# Fitting a minibinder to S-adenosylmethionine:tRNA ribosyltransferase-isomerase

This site on the bacterial enzyme S-adenosylmethionine:tRNA ribosyltransferase-isomerase posed a problem of mixed chemistry. Greasy strands and proline-rich loops lay beside lysines and arginines, so a helical minibinder had to cover nonpolar surface without stranding charges.

Target sequence: MKLSEITFDVPGKLVAQYPIEKRDECRLMVVNRKERSYDEKIFKDVIDYLNEGDAIVVNDTRVFPARVFGVKEKTDAQVELLLLRQLEKTMWEVLVKPARKVRVGNRIQITEDLGCDVIDNTTSGGRVVRFDYNGADFFDLIGKVGKTPLPPYIKREAEEKDKTTYQTVYAKKNGAIAAPTAGLHFTEELLEKIKAKGVKIIPITLHVGLGTFRPIQVEDISRHSMDSEYYEVSPESAEEINEVKRNGGKIFAVGTTVVRALETIATVDKFVKANSGWTDKFIHPPYMFKIVDGLITNFHFSGSTLFLLTCAFASHDMMMEAYKMAIKKKYRFHSYGDAMLIV

Starting binder: SEDLQDSLDTLLMVMQHMYDNGSLSQLISKKELEELKQKATEIFNKFVSQAEGDKDIDYKKMRKEFSKLVEDYVGETEQYHFLAIVIDFLFADQ

The predicted pose of the binder on its target:
Amino acid sequence: MKLSEITFDVPGKLVAQYPIEKRDECRLMVVNRKERSYDEKIFKDVIDYLNEGDAIVVNDTRVFPARVFGVKEKTDAQVELLLLRQLEKTMWEVLVKPARKVRVGNRIQITEDLGCDVIDNTTSGGRVVRFDYNGADFFDLIGKVGKTPLPPYIKREAEEKDKTTYQTVYAKKNGAIAAPTAGLHFTEELLEKIKAKGVKIIPITLHVGLGTFRPIQVEDISRHSMDSEYYEVSPESAEEINEVKRNGGKIFAVGTTVVRALETIATVDKFVKANSGWTDKFIHPPYMFKIVDGLITNFHFSGSTLFLLTCAFASHDMMMEAYKMAIKKKYRFHSYGDAMLIV
Amino acid sequence: SEDLQDSLDTLLMVMQHMYDNGSLSQLISKKELEELKQKATEIFNKFVSQAEGDKDIDYKKMRKEFSKLVEDYVGETEQYHFLAIVIDFLFADQ
Repeated sequence: MKLSEITFDVPGKLVAQYPIEKRDECRLMVVNRKERSYDEKIFKDVIDYLNEGDAIVVNDTRVFPARVFGVKEKTDAQVELLLLRQLEKTMWEVLVKPARKVRVGNRIQITEDLGCDVIDNTTSGGRVVRFDYNGADFFDLIGKVGKTPLPPYIKREAEEKDKTTYQTVYAKKNGAIAAPTAGLHFTEELLEKIKAKGVKIIPITLHVGLGTFRPIQVEDISRHSMDSEYYEVSPESAEEINEVKRNGGKIFAVGTTVVRALETIATVDKFVKANSGWTDKFIHPPYMFKIVDGLITNFHFSGSTLFLLTCAFASHDMMMEAYKMAIKKKYRFHSYGDAMLIV
Repeated sequence: SEDLQDSLDTLLMVMQHMYDNGSLSQLISKKELEELKQKATEIFNKFVSQAEGDKDIDYKKMRKEFSKLVEDYVGETEQYHFLAIVIDFLFADQ
């Protein structure tokens, strides 16, 4: 499959700049894979597709600020970092500003308890840095001092309300640079109704980085390499997922991040095994899904790995048709836009 | 300033890197890459030259012009959105 086959034109006016006030009242396009049909609903109607004994699996990552200010040791020069990709527990690929003042061997102090050493240059003009910190969790320290970048398709400056609006109602574990956007549609009220229907809500963690926005860089998409992202599926969550499957219930993934985490830990027997680590799982057609029966997601960017995953889950032809219809019917795109349920 | 020139140089390096690793070369020719880099430099020089004495650069307008330029060459693609993040970072107000 070529990159051109997953490119399409989205009018800029369809990119939502703000969420609607009641986040679960956005539009929902329901794609039925077997019937090859497309229904128009409201997001809160998603509950009608969930039955007692089913589960939704959600990503409980919490967005933290990814732009930080520091002072270069010895010279006191002010520098800024943009965290792009976590390479290891303490090592990050970053852009720096100003770049000429940040060289290998330099030390940058961010707070009394948080600093980093510059380890290497990158070919994009960035740096590899190694953070060190005392006593507290890295993400908690960054959260106190950093700025949350808006996704690039939001053509306004960040507002204080974006810290809470660009966060799911079930966010718990700091570590993401971008929201698991399909989860932004859920409200506490809707989640309570889902629970009351006897549907389990099962958390996993995958920390979404800015690599979600990094372009596919090859014409033949099968040659694309995904950035690694940290994931964690607890023994409790794994057992709950497996119990649902043993009892004949269906697993609905909320977002492509959940799909990637679950397919990374999937066993040959189509169960999951608790694990944590870094996943670079790249899902594209053809792909045989082991765990997920339904997918709740957003309308994605043209040429994105996110769109490509939905093509693997349904089909290329169905997704292109669904997106053409969504554009014609003026569905809103991306984080603050409308939603899709694929069954 | 030297810091602003450094930001421009970084942007051009990111664009060149993306071309070299296949990301941009699938969307634009080498000639178009050089045009894009040249036009980005022209935008930068325009805003720097329009600053009078102690008058500050209109960073918001400059970022919008950079983003529009990139969109004109590559459309509303993942490549566009990544470069928009880089532009926002490199040319943010102080």

All structures and binding effects here were a model's estimates, not measurements. Each design was compared with the baseline, the best design up to that point.

## Helix 5 and the proline-rich loops

The first design combined H81Y, I85F and D93S. Binder His81 had packed on target Pro152, Tyr153 and Phe301, Ile85 on target Pro152, Leu210 and Phe213, and Asp93 had sat near the like-charged target Glu157. Predicted recognition was poorer than the baseline's. Tyr81 kept its partners, but Phe85 traded target Phe213 for Leu82 and Pro149, and binder Asp88 lost its salt bridge to target Arg67. The larger rings may have shifted the helix.

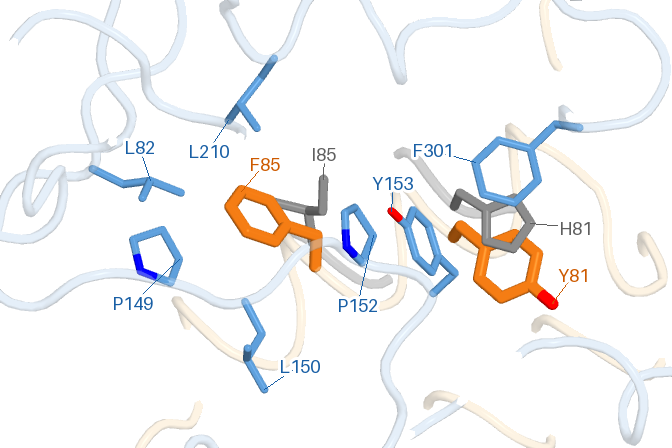
I85F and H81Y near target Pro152, Tyr153 and Leu210, with old side chains gray, new ones orange and target residues blue. In every panel, a dashed line is a polar contact in that particular model; the discussion ignores those that don't recur across predictions.

H81W revisited that histidine, alongside L90T, where leucine had grazed target Lys97. The model flagged a possible affinity loss. Trp81 added target His334 and Thr90 still grazed Lys97, while binder Ser23 left target Gln217. Extra ring surface did not guarantee a better fit.

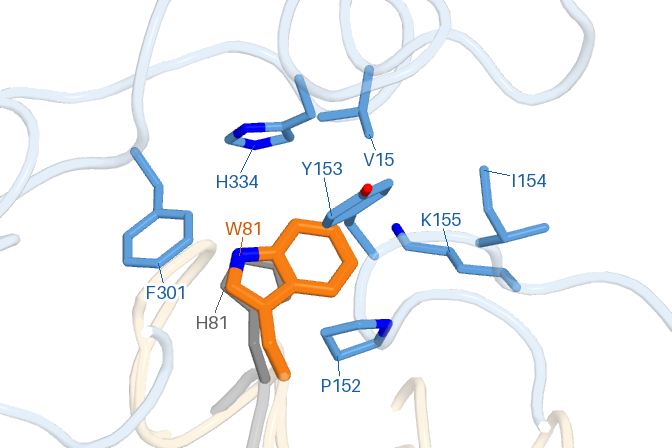
H81W beside target Pro152, Tyr153, Phe301 and His334.

S23K and F82M replaced residues resting on target Gln217 and Pro215, respectively. This variant was predicted to engage the target less strongly than the baseline. Neither long, flexible replacement found a steady partner, which probably cost some support along that loop.

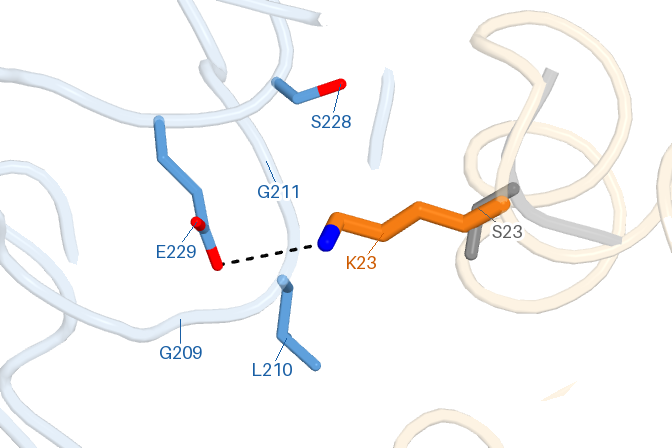
S23K with target Gly209, Leu210 and Glu229, the old binder overlaid on the new pose.

## The strand face and its basic rim

Next came L90E, A92I and Q94W. Binder Leu90 had brushed target Lys97, Ala92 had brushed target Arg67 and Lys97, and Gln94 had no steady partner. Predicted engagement faded. Trp94 settled on Lys97, but Glu90 and Ile92 made only glancing contact, and packing at binder Glu2, Ser23 and Val86 disappeared, perhaps outweighing the gain.

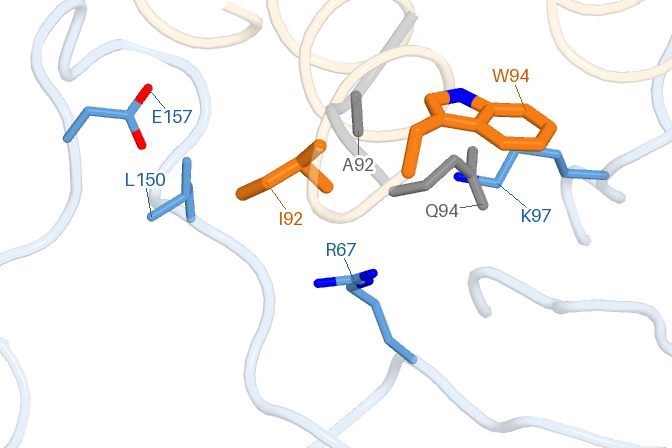
A92I and Q94W near target Arg67 and Lys97.

Another design joined D3Y, D6L, Q26N and F89M. Binder Asp3 had formed salt bridges with target Arg100 and Lys101, and Asp6 with Arg100. Gln26 had hydrogen-bonded to the backbone of target Gln217, and Phe89 had lain across target Glu80, Leu81, Leu82, Leu95, Val96 and Lys97. With these swaps, predicted binding became far weaker. The model could not place the binder reliably, plausibly because charge pairing and aromatic packing vanished together.

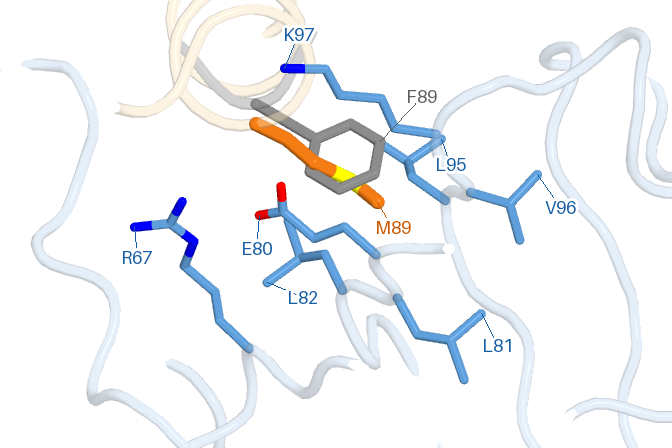
F89M with target Leu82, Leu95 and Lys97.

## Along helix 5

E76Y and E78P removed two acids. Binder Glu76 had skimmed target Val10, Gly12 and Val15, while Glu78 had packed on target Pro215, Phe301 and Ser304. Predicted recognition improved, and this became the baseline. Pro78 packed on target Phe213 and Tyr76 grazed target Gln17, although binder Asp88 lost its salt bridge. Proline may have steadied the start of the helix while sparing a nonpolar patch a charge.

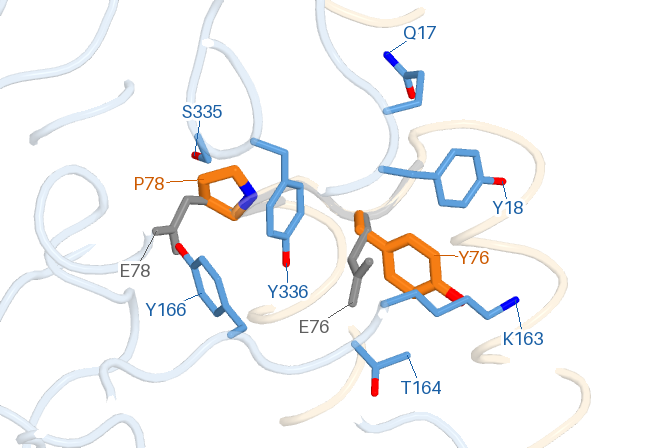
E78P and E76Y with target Gln17, Tyr18 and Tyr336, the old binder overlaid on the new pose.

E2D, F82L and V86A shrank side chains that had touched target Arg100, Leu210 and Leu95, respectively. The model flagged a possible drop in affinity. Asp2 exchanged a salt bridge for a backbone hydrogen bond, Leu82 of the binder met target Pro215, and Ala86 hardly reached Leu95. Shorter reach at positions 2 and 86 was a plausible cause.

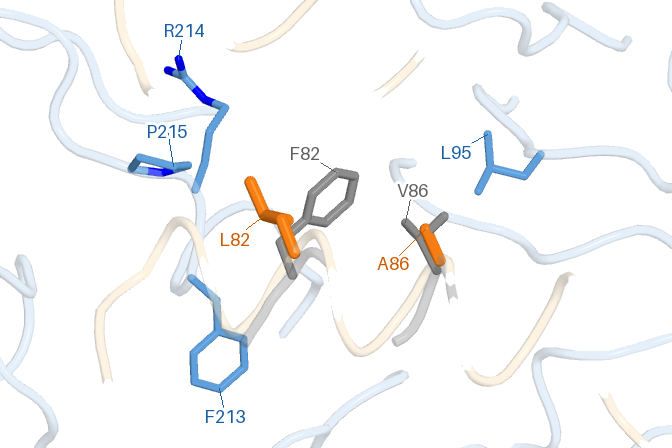
F82L and V86A near target Leu95 and Pro215, the old binder overlaid on the new pose.

A84Y enlarged an alanine that had just touched target Pro152, while F89V replaced the ring spanning the target's strands. The variant was predicted to engage far less strongly than the baseline. No dependable pose emerged. Valine probably could not cover the ring's footprint, though tyrosine might also have crowded Pro152.

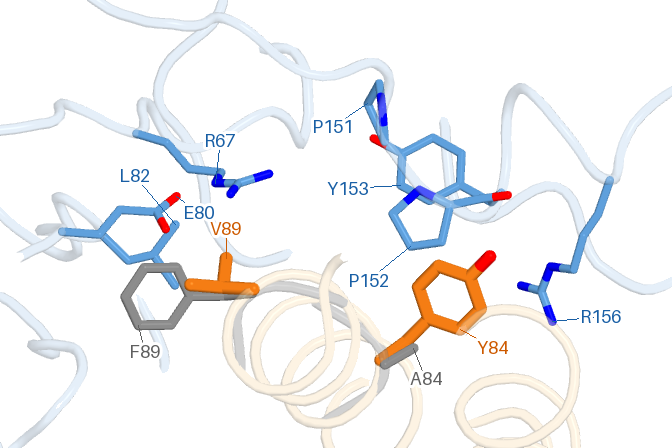
F89V and A84Y by target Leu82 and Pro152, the variant overlaid on the earlier pose.

K64E, D88N and L90H followed. Binder Lys64 and Asp88 had no steady partners in the baseline, and Leu90 still skimmed target Lys97. Predicted engagement intensified, and all three swaps were kept. His90 packed on Lys97, Asn88 brushed target Pro152, and Glu64 remained unpaired. Binder Tyr76 also gained target Gly12 and Phe301. Closer seating at both ends of the helix may have offset contacts lost at binder His17 and Val86.

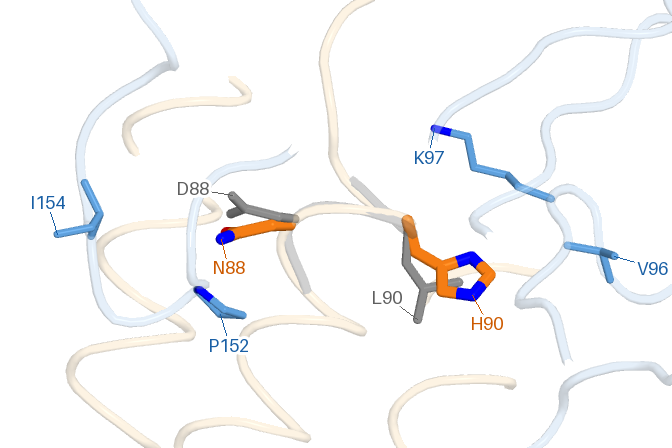
L90H and D88N near target Lys97 and Pro152, the old binder overlaid on the new pose.

## The middle of helix 5 and its surroundings

A40V changed a residue with no steady target contact, and F82D replaced a ring now resting on target Ser124. With these swapped in, predicted binding was about the same, so the baseline stayed. Asp82 packed on target Pro215 and Val40 remained out of contact, suggesting that this ring was dispensable.

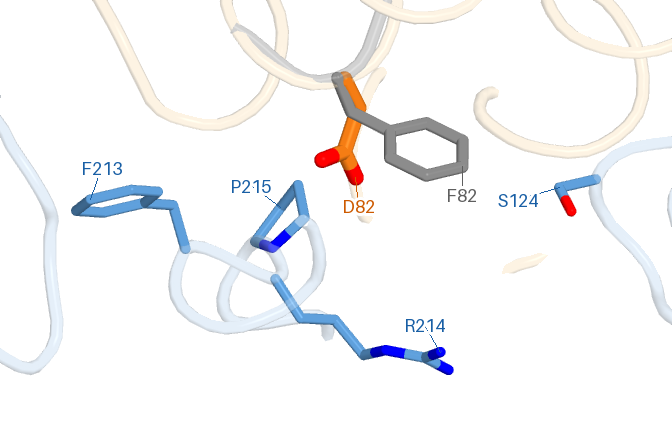
F82D near target Ser124 and Pro215.

D6N, F82P and F89S came together. Binder Asp6 had hydrogen-bonded to the backbone of target Ala99 and Arg100, Phe82 had touched target Ser124, and Phe89 had covered the strands. Predicted recognition was far poorer, and the binder's placement became uncertain. Losing Phe89 was again a suspect, but so were the missing charge and a proline inside the helix.

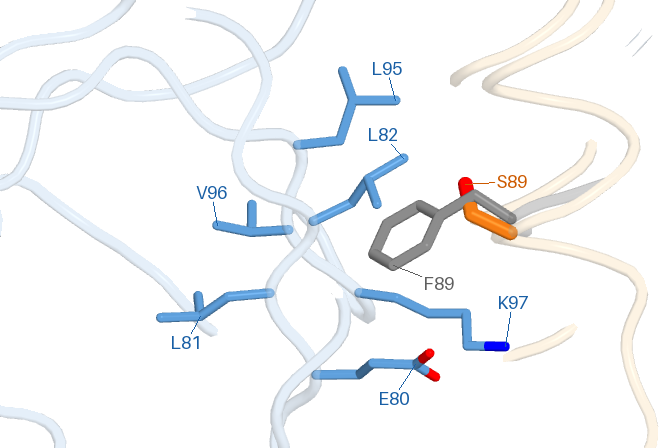
F89S by target Leu82, Leu95 and Lys97, the variant overlaid on the earlier pose.

F82P returned with R63H and H81Q. Binder Arg63 had formed a salt bridge with target Glu157, and His81 had packed on target Pro152, Tyr153, Phe213 and Phe301. The model flagged a possible affinity loss. His63 only grazed target Lys155, and Pro82 met target Pro215. Gln81 kept Pro152 and hydrogen-bonded to the backbone of target Leu210, probably too little return for the lost salt bridge and aromatic neighbours.

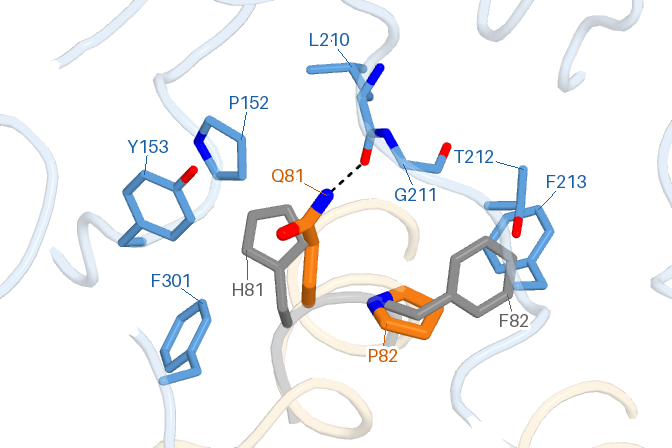
H81Q and F82P among target Pro152, Leu210 and Phe301.

F82D was then combined with T10V, E32Q and A92S. Besides Phe82 on target Ser124, binder Thr10 had brushed target Ala99, Ala92 had brushed target Arg67 and Lys97, and Glu32 had no steady partner. This variant was predicted to engage more strongly and became the baseline. Ser92 hydrogen-bonded to Arg67 and Asp82 met target Pro215, while Val10 and Gln32 changed no contacts. Binder His17 bonded to target Thr123, and Asn88 to the backbone of target Pro152. Since F82D had made little difference alongside A40V, these hydrogen bonds seemed the likelier explanation.

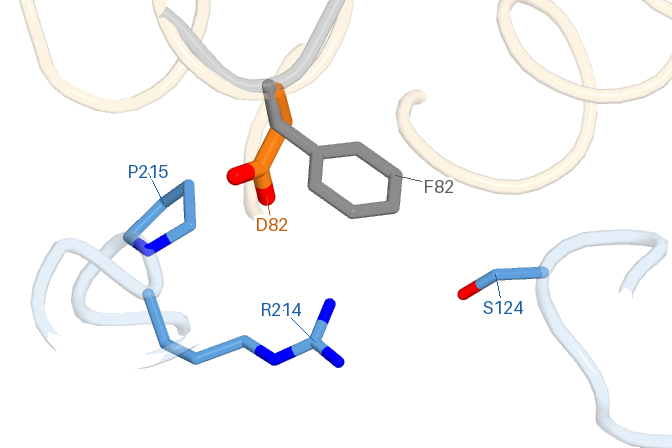
F82D with target Ser124, Arg214 and Pro215.

## The ends of helix 5

Y76N, P78E, H81E and H90L formed the next design. Binder Tyr76 had packed on target Gly12, Val15 and Phe301 and hydrogen-bonded to target Lys155. Pro78 had touched target Pro215, Phe301, Gly303 and Ser304, His81 target Pro152, Phe213 and Phe301, and His90 target Lys97. Predicted engagement faded. Asn76 and Leu90 made only slight contact, Glu78 moved to target Thr212, and Glu81 sat among target rings, likely a poor setting for a charge.

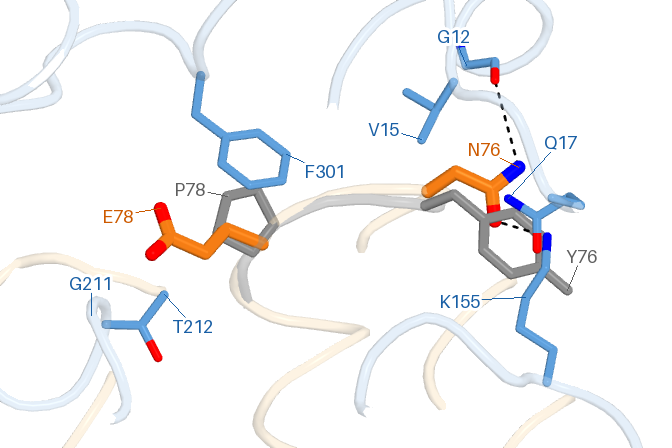
P78E and Y76N near target Val15, Thr212 and Phe301, the old binder overlaid on the new pose.

P78L replaced that same proline, and S92L removed the hydroxyl bonded to target Arg67. With both leucines, predicted binding was far weaker. Leu78 still packed on target Phe213, Pro215, Phe301 and Ser304, but Leu92 only skimmed Arg67 and Lys97, and binder Asn88 lost its hydrogen bond. Lost polar contacts and rigidity may have contributed, though the contacts did not fully explain so large a drop.

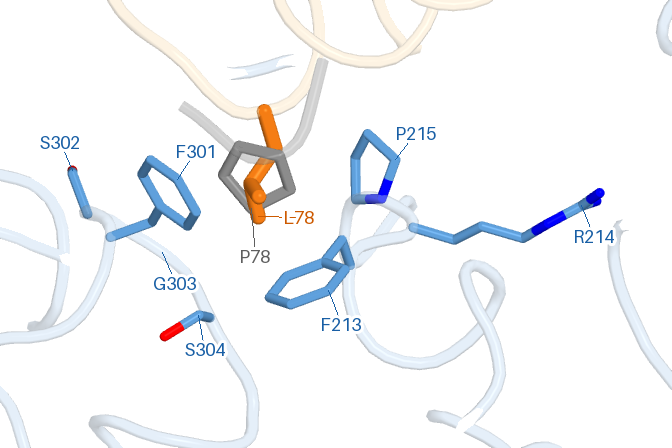
P78L against target Phe213, Pro215 and Phe301.

E2Q, F89L and Q94L altered the salt bridge to target Arg100, the ring on the strands, and a glutamine grazing target Arg67, Phe69 and Lys147. Predicted recognition was far poorer than the baseline's. No trustworthy pose remained, hinting that even leucine could not stand in for the flat ring, although the other swaps may have contributed.

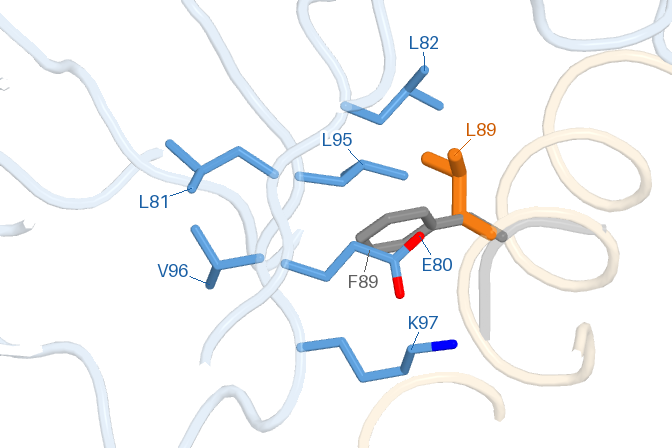
F89L by target Leu82, Leu95 and Val96, the variant overlaid on the earlier pose.

## The whole interface

The best design carried T10V, E32Q, K64E, E76Y, E78P, F82D, D88N, L90H and A92S. It was predicted to bind far better than the start, with a confidently modelled interface.

Final binder: SEDLQDSLDVLLMVMQHMYDNGSLSQLISKKQLEELKQKATEIFNKFVSQAEGDKDIDYKKMREEFSKLVEDYVGYTPQYHDLAIVINFHFSDQ

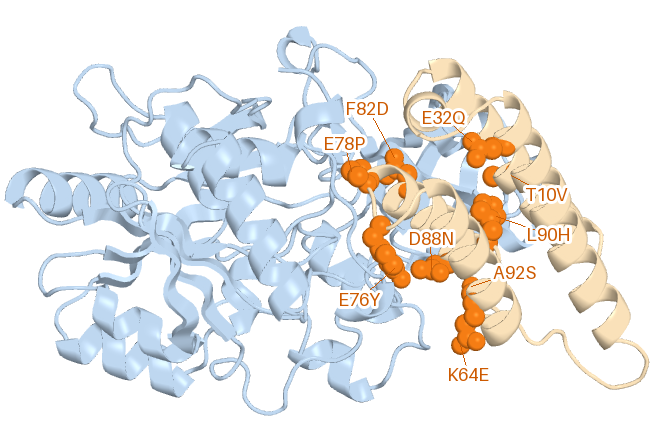
The final complex, with the target pale blue, the binder pale orange and side chains that differ from the start as orange spheres.

Because swaps always came in groups, each positional preference was an inference. The predictions favored binder Phe89 on the target's strands most clearly, as every design replacing it lost a reliable pose. They also favored acids at binder positions 2, 3 and 6 facing target Arg100 and Lys101, Arg63 opposite target Glu157, and His81 and Ile85 against target Pro152.

At the start of helix 5, the model preferred Tyr76 and a compact, rigid Pro78. At the far end, it preferred polar Asn88, His90 and Ser92 facing target Pro152, Lys97 and Arg67, respectively. Position 82 accepted aspartate and needed no ring. The predictions argued against larger rings at binder positions 81 and 85, bulky nonpolar groups at 92, proline at 82, and neutralizing the acids of helix 1.